Biochemist: Which surface does this antibody Fv cover on its target, a DUF2726 domain-containing protein from Pseudomonadota?

The target sequence is: MDFNYRAKRIMTSNEVEFFQRLRRANPGGYVFPQVAFSALLEPSSRNKWAAFKHISQKRVDYAIYNNRLELLCIVELDDRTHHPKKDAVRDAAFASAGIVTLRWQASNKPDETQIRTQLEQFKVI

The starting design is: VH: EVQLQQSGPELVKPGASVKMSCKASGYTINLRVSHWVKQKPGQGLEWIGYIKTRSGKTKYNEKFKGKATLTSDKSSSTAYMELSSLASEDSAVYYCARGPAIYLFFYWGQGTLVTVSA VL: NIMMTQSPSSLAVSAGEKVTMSCKSSQSLQYPNSLDNGLAWYQQKPGQSPKLLIYWASTRYSGVPDRFTGSGSGTDFTLTISSVQAEDLAVYYCHQSYSGATFGGGTKLEIK

The predicted pose of the binder on its target:
Amino acid sequence: MDFNYRAKRIMTSNEVEFFQRLRRANPGGYVFPQVAFSALLEPSSRNKWAAFKHISQKRVDYAIYNNRLELLCIVELDDRTHHPKKDAVRDAAFASAGIVTLRWQASNKPDETQIRTQLEQFKVI
Amino acid sequence: EVQLQQSGPELVKPGASVKMSCKASGYTINLRVSHWVKQKPGQGLEWIGYIKTRSGKTKYNEKFKGKATLTSDKSSSTAYMELSSLASEDSAVYYCARGPAIYLFFYWGQGTLVTVSA
Amino acid sequence: NIMMTQSPSSLAVSAGEKVTMSCKSSQSLQYPNSLDNGLAWYQQKPGQSPKLLIYWASTRYSGVPDRFTGSGSGTDFTLTISSVQAEDLAVYYCHQSYSGATFGGGTKLEIK
């Protein structure tokens, strides 16, 4: 029997609004929403299948790239911070690959100027 | 695993120059900025400056302008530091450090010992 | 120029004790909207290179044990070791990563 599907939005309204702030703060570069972990990470340890399972079906809110399509950082817009340990494990996984995460609260989003100021630390090419 | 391999120890005379290197290996993601840090025996860490390895753009701690010169090889991801007009106060271990952002030092080299001796 | 001041300059404790050390900056290291502060902590064991423990004031680097905790914001920061172990014998440096690279003078931790 066939499965039926309905279309869904890639981001919430708040995430779309923040996406536009990120774009304005990163002129000439790229912002990709909802990027799979597996698009950004690959296992480097012998236990590959456990590592694949750990990152399976996980996505980052935004991936920020420069104009050469080189990754600058990950951005997470947290609507609730109920899971600090889960956030730490997630951020450490990216840090093991040399990728850092900028994390902001959805209830207190930075403006374009504030985002640009923090993104300057990654514009080092 | 990312590793920063620095050139070996140097024993030099006052007034001479020395050039040391820092090469990144095992890295598949951009390590964009190479920093240099001085540590005299038994003393703290002192930032010298950085070089952006692709563009060659540099920034120096004012204290080290005229003393340190930073260069890079764009093709090999190797950074170099030359110390000129060496004096006894230049005797130290010199570390290189790199990371995913301009001032995040995720990775450190093993250090290069420079000894200035008459 | 952001100045960094660490205290105490040295301390000695018994294994298993809690250790707290302070780092103060001459100006705020807090990024806009308070998610992060440009402050890092490094550990340097005798005869070794520094290694990163904590970045952005409170984010533990990969592989760093849970007993190491960074806290604070603005101009006042603390590194806490909840139960010191023998291998924690080191000098601990804070480092402002906000707008340049300035190290504190270090805190030497000795085990009695």

Structural biologist: It covers a strand, the neighbouring helices and the C-terminal tail. The structures and all changes in binding are computed, not measured. Numbering runs sequentially along each chain, without an antibody scheme. Binder residues are marked heavy or light, and the rest are the target's.

Biochemist: I'm curious whether heavy N30L + light Y31P leaves the target bound more firmly than the start does.

Structural biologist: No, about as firmly in the prediction, so the start remains the running best. Heavy Asn30 only grazes target Leu71, whereas leucine packs against Leu71 and Ile99. Proline gives up light Tyr31's contact with Gln118, though light Ser34 now hydrogen-bonds there. The gains and losses may cancel.

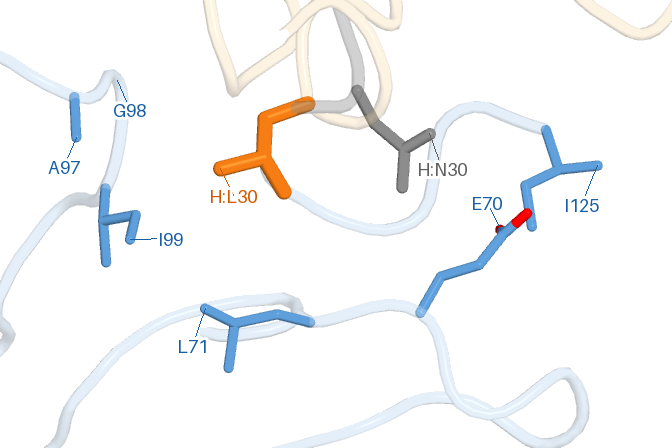
Heavy N30L near target Leu71 and Ile99, with the old side chain gray, the new one orange and target residues blue. Here and below, any dashes link polar atoms that lie close in one sampled model; the text follows the consensus of the predictions, so the two can differ.

Biochemist: Would heavy N30R + heavy A101T + heavy F106L + light L35T be a gain or a loss?

Structural biologist: A large predicted loss. Originally, heavy Ala101 rests on target Gln121 and Phe122, and heavy Phe106 covers Ala95, Gly98 and Val100. Leucine may cover that patch less well than a flat ring, but the mutant cannot be placed reliably, and no substitution is isolated.

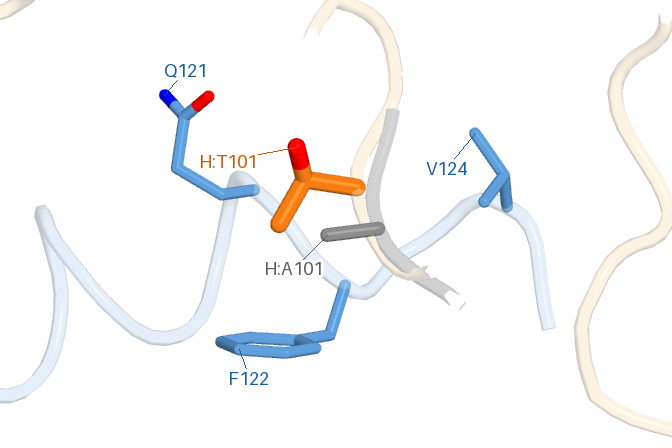
Heavy A101T near target Gln121, Phe122 and Val124.

Biochemist: Claim: heavy I102T + light Y55P + light Y61H and the running best bind about equally. True or false?

Structural biologist: False; the mutant is predicted to bind far worse. Heavy Ile102 makes a backbone hydrogen bond with target Gln121, while light Tyr55 and light Tyr61 lie against Val100 and Ala95. The new contacts are uncertain, but less nonpolar surface or a proline distorting the framework could be responsible.

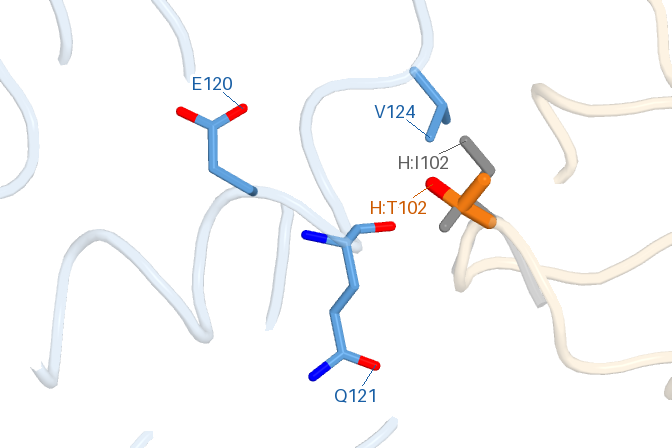
Heavy I102T, laid onto the earlier design's pose, near target Gln121 and Val124.

Biochemist: Would heavy R32K + heavy F106A + light Y55H bind better or worse?

Structural biologist: Far worse, as modelled, with no dependable bound arrangement. Heavy Arg32 originally meets target Val124, and both aromatic residues meet Val100. Removing one ring and shrinking the other plausibly leaves that hydrophobic side chain poorly covered.

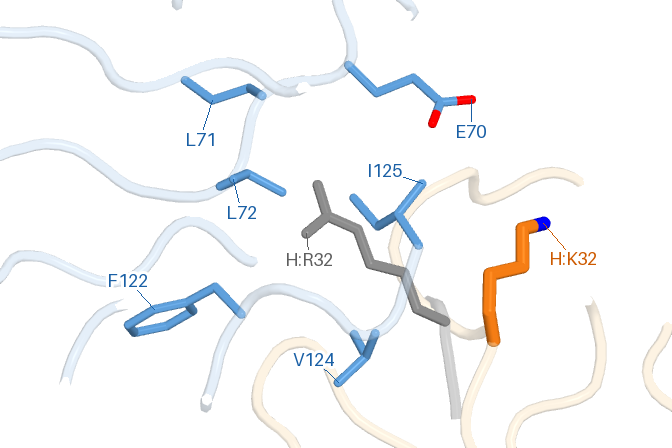
Heavy R32K near target Glu70, Val124 and Ile125.

Biochemist: Is heavy Y107E + light Y31E an upgrade?

Structural biologist: No, a steep predicted downgrade. Heavy Tyr107 skims target Ala95 and Gly98, and light Tyr31 leans on Gln118. Carboxylates are costly to bury without a partner, which may matter here, although the mutant's placement is too uncertain to tell.

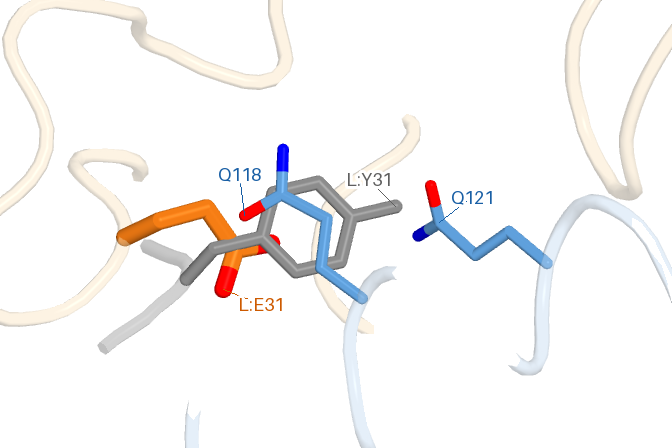
Light Y31E near target Gln118 and Gln121.

Biochemist: True or false: heavy I29K + heavy A101L + light D36N + light Y61F would favor binding.

Structural biologist: False; it is expected to disfavor binding. Heavy Leu101 still meets target Gln121 and Phe122, and light Phe61 still meets Ala95. However, heavy position 29 loses its faint contact with Ile99, heavy Val33 leaves Val124, and heavy Ile102 loses its backbone bond to Gln121. A poorer fit around the target's C-terminal end may be the cost.

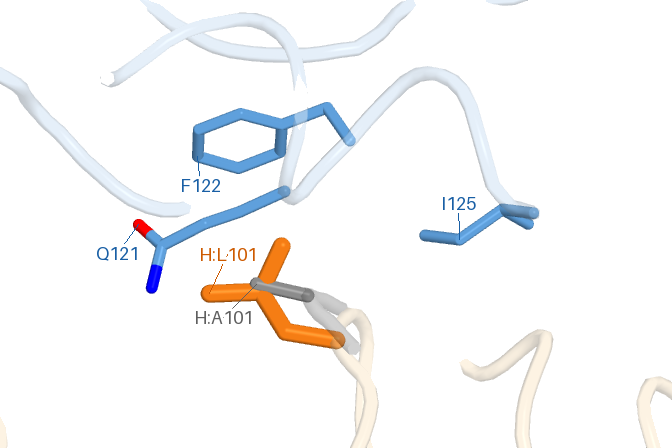
Heavy A101L near target Gln121, Phe122 and Ile125.

Biochemist: I wonder whether heavy I29E + light N33D holds the target more firmly.

Structural biologist: No, far less firmly by prediction. Heavy Ile29 sits at the edge of target Ile99, and light Asn33 hydrogen-bonds to Gln114 and the Lys109 backbone. No trustworthy complex emerges, but charge beside Ile99 could be unfavorable, and aspartate lacks asparagine's side-chain hydrogen-bond donor.

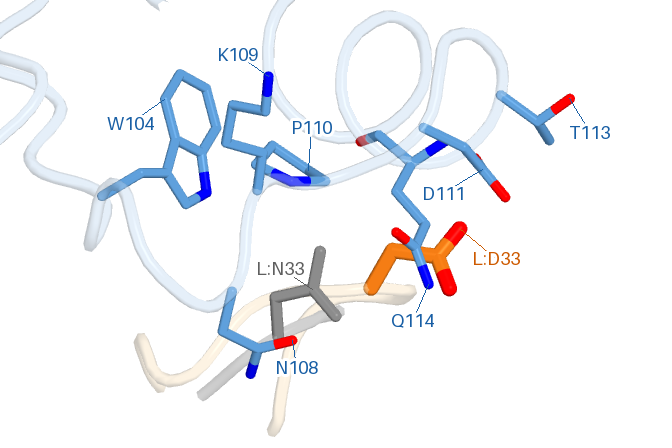
Light N33D, laid onto the earlier design's pose, near target Lys109 and Gln114.

Biochemist: Would heavy R32H + light N33G be a gain or a loss?

Structural biologist: A predicted gain, and it becomes the running best. Histidine only brushes target Val124, where arginine packs, and glycine gives up the bonds to Lys109 and Gln114. Those local changes don't explain the result. Elsewhere, heavy Lys52 gains a bond to the Lys123 backbone and light Tyr31 reaches Gln121, so the smaller residues may let the loops settle better.

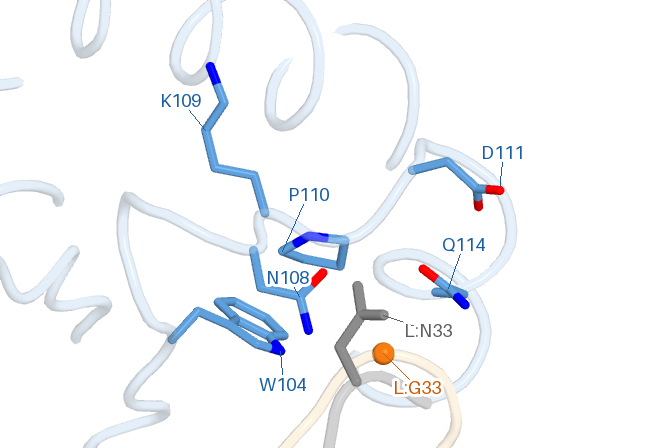
Light N33G near target Lys109, Pro110 and Gln114.

Biochemist: Claim: heavy L104V + heavy F106Y + heavy Y107R + light D36Y binds about as well as the running best. True or false?

Structural biologist: False; computed binding is far worse, and the new contacts are unresolved. The original heavy residues lie on or near target Ala95, Gly98 and Val100. An added hydroxyl and a charge may suit this nonpolar patch poorly, though the other substitutions could contribute.

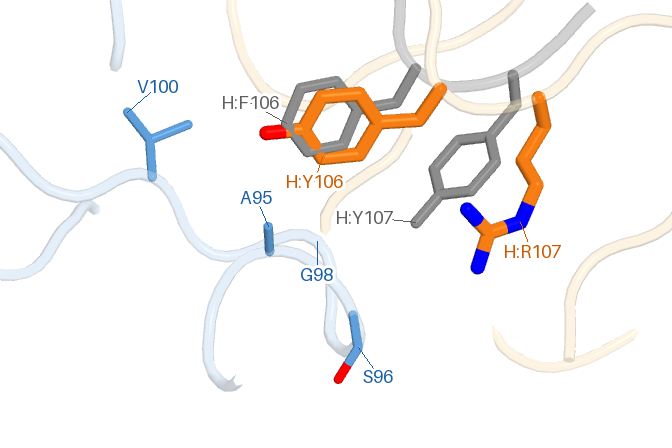
Heavy F106Y + heavy Y107R near target Ala95, Gly98 and Val100.

Biochemist: Would heavy L31F + heavy A101L bind better or worse?

Structural biologist: Neither; the prediction is about the same, so it isn't kept. Heavy Leu31 has no persistent contact, whereas phenylalanine reaches target Gly98 and Ile125. Heavy Leu101 keeps alanine's partners. Heavy His32 gains a backbone bond with Val124, but heavy Lys52 and heavy Arg54 slip off Ile125, perhaps offsetting the gains.

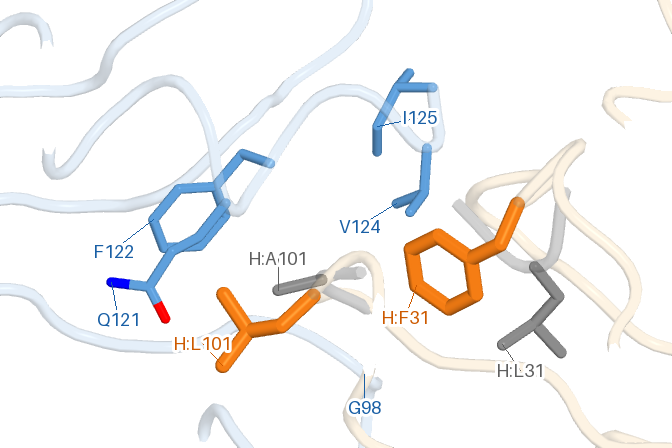
Heavy L31F + heavy A101L near target Gly98, Gln121, Phe122 and Ile125.

Biochemist: Is heavy N30T + heavy L31F + light D36N an upgrade?

Structural biologist: Yes, a predicted upgrade, and the new running best. Heavy position 30 trades a bond to the target's Leu71 backbone for a slight touch on the tail, while light position 36 stays peripheral. Heavy Phe31 again meets Gly98 and Ile125, heavy His32 pairs with the Val124 backbone, and now heavy Arg54 bonds to the Ile125 backbone. A better grip on the tail is plausible, but no single substitution earns the credit.

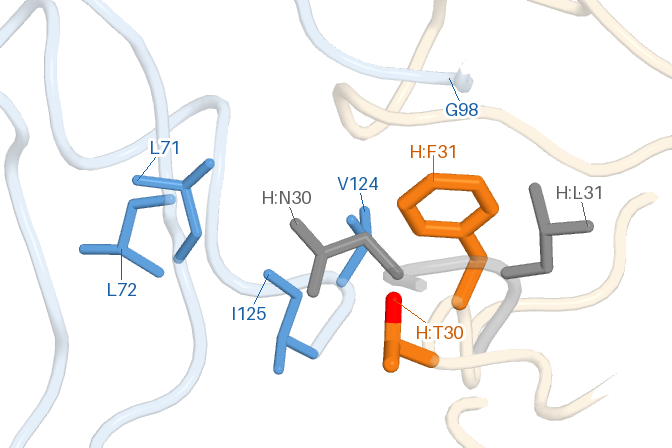
Heavy N30T + heavy L31F near target Leu71, Gly98, Val124 and Ile125.

Biochemist: True or false: heavy T30V + heavy G99I would favor binding.

Structural biologist: False; it is predicted to disfavor binding strongly. Heavy Thr30 and heavy Gly99 make only glancing contact with the target's tail, and the mutant has no reliable placement, so contacts explain little. Isoleucine might crowd the loop or forbid a bend that glycine allows.

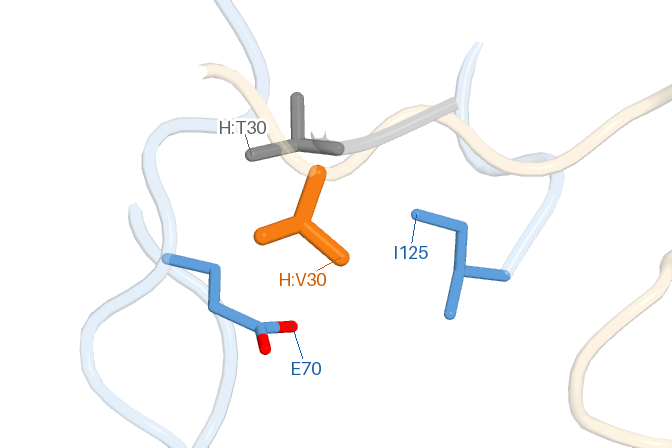
Heavy T30V near target Glu70 and Ile125.

Biochemist: I'd appreciate your view on whether heavy A101L + light S97Y holds the target more firmly.

Structural biologist: No, about as firmly in the model, so the running best stands. Leucine contacts target Gln121 and Phe122 as alanine does, and tyrosine just reaches Gln121, where serine has no lasting contact. Light Trp56 exchanges packing against Thr101 and Phe122 for a bond to the Thr101 backbone, possibly an even trade.

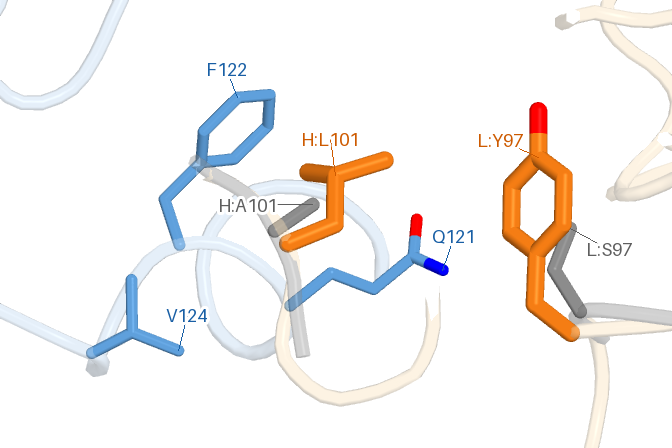
Heavy A101L + light S97Y near target Gln121 and Phe122.

Biochemist: Would heavy P100F + heavy A101H + light S62T be a gain or a loss?

Structural biologist: A large computed loss. Heavy Pro100 sits on target Val100, but phenylalanine meets Gly98 instead, and light position 62 loses Ala95. Although heavy His101 hydrogen-bonds to Gln121, heavy His32 and heavy Arg54 lose their bonds to the Val124 and Ile125 backbone. The added bulk may displace the tail.

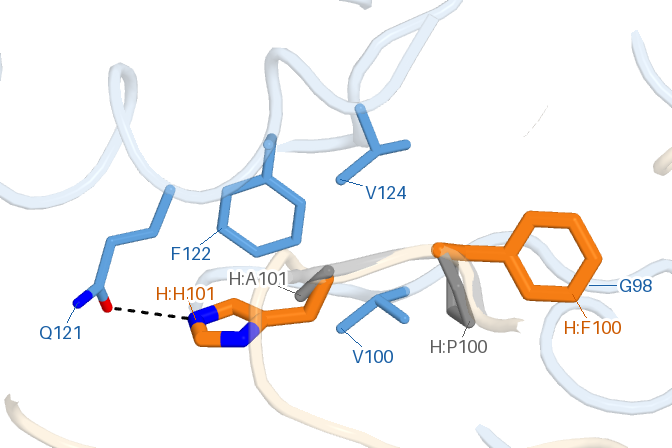
Heavy P100F + heavy A101H near target Gly98, Val100 and Gln121.

Biochemist: Claim: heavy T30H + heavy P100I and the running best bind about equally. True or false?

Structural biologist: False; the mutant is predicted to bind far worse. Heavy position 30 remains marginal, while heavy position 100 again shifts from target Val100 to Gly98, and the same tail bonds vanish. The repetition suggests proline holds a useful loop shape, although neither replacement comes alone.

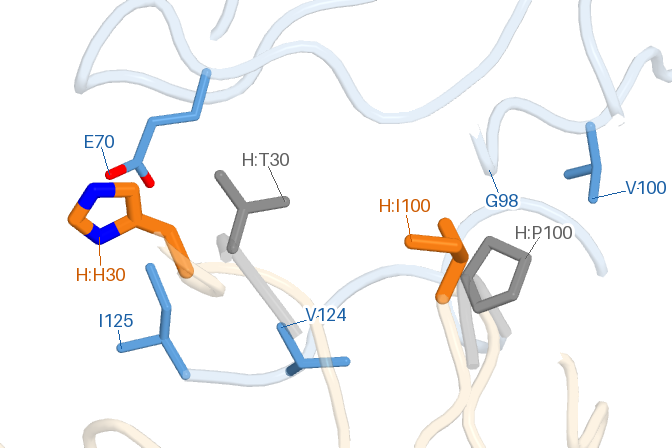
Heavy T30H + heavy P100I near target Glu70, Gly98, Val100 and Val124.

Biochemist: Would heavy K52D + heavy A101L + heavy I102L + light S97Y bind better or worse?

Structural biologist: Better, by prediction, and it is kept. Heavy A101L + light S97Y makes little difference by itself, which points to the other pair, alone or in combination with it. Heavy Leu102 preserves the backbone bond to target Gln121 and the packing against Val124. Heavy Lys52 grazes Lys123, whereas aspartate has no stable contact, so removing positive charge may ease repulsion. Heavy Arg54 also gains a bond to the Lys123 backbone while losing its salt bridge to Glu70.

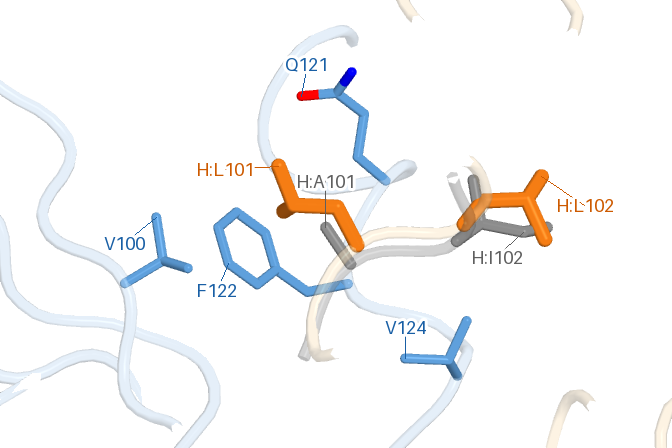
Heavy A101L + heavy I102L near target Gln121, Phe122 and Val124.

Biochemist: Which design is best overall?

Structural biologist: That one, predicted to bind far better than the start, with a confidently modelled interface. It carries heavy N30T + L31F + R32H + K52D + A101L + I102L and light N33G + D36N + S97Y.

Its sequence is: VH: EVQLQQSGPELVKPGASVKMSCKASGYTITFHVSHWVKQKPGQGLEWIGYIDTRSGKTKYNEKFKGKATLTSDKSSSTAYMELSSLASEDSAVYYCARGPLLYLFFYWGQGTLVTVSA VL: NIMMTQSPSSLAVSAGEKVTMSCKSSQSLQYPGSLNNGLAWYQQKPGQSPKLLIYWASTRYSGVPDRFTGSGSGTDFTLTISSVQAEDLAVYYCHQYYSGATFGGGTKLEIK

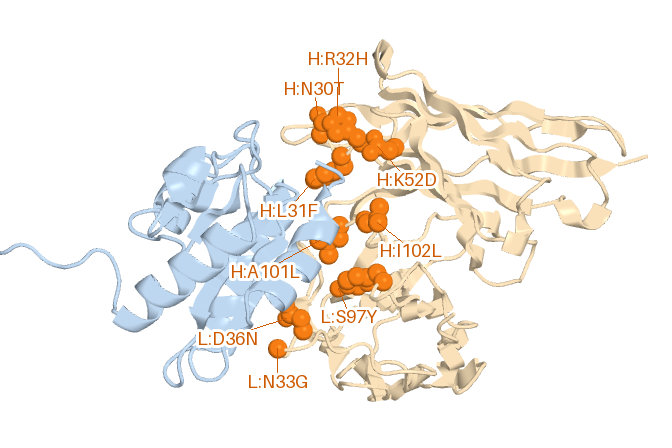
The whole final complex, with the target pale blue, the binder pale orange and side chains that differ from the start as orange spheres.

Biochemist: So what does this target want from a binder?

Structural biologist: The predictions favor nonpolar rings over target Ala95, Gly98, Val100 and Leu102, supplied by heavy Pro100, heavy Phe106, light Trp56 and light Tyr61. From target Gln121 to Ile125, they favor an aromatic residue at heavy 31 and aliphatic ones at heavy 33, 101 and 102, with alanine or leucine both serving at heavy 101. Heavy His32, heavy Arg54 and heavy Leu102 add hydrogen bonds to the backbone there. Glycine at light 33 and aspartate at heavy 52 accompany predicted gains.

They argue against replacing heavy Gly99, heavy Pro100, heavy Phe106 or light Tyr55, and against charge at heavy 29 or heavy 107, beside the nonpolar patch. Because the substitutions come in groups, each of these preferences remains an inference.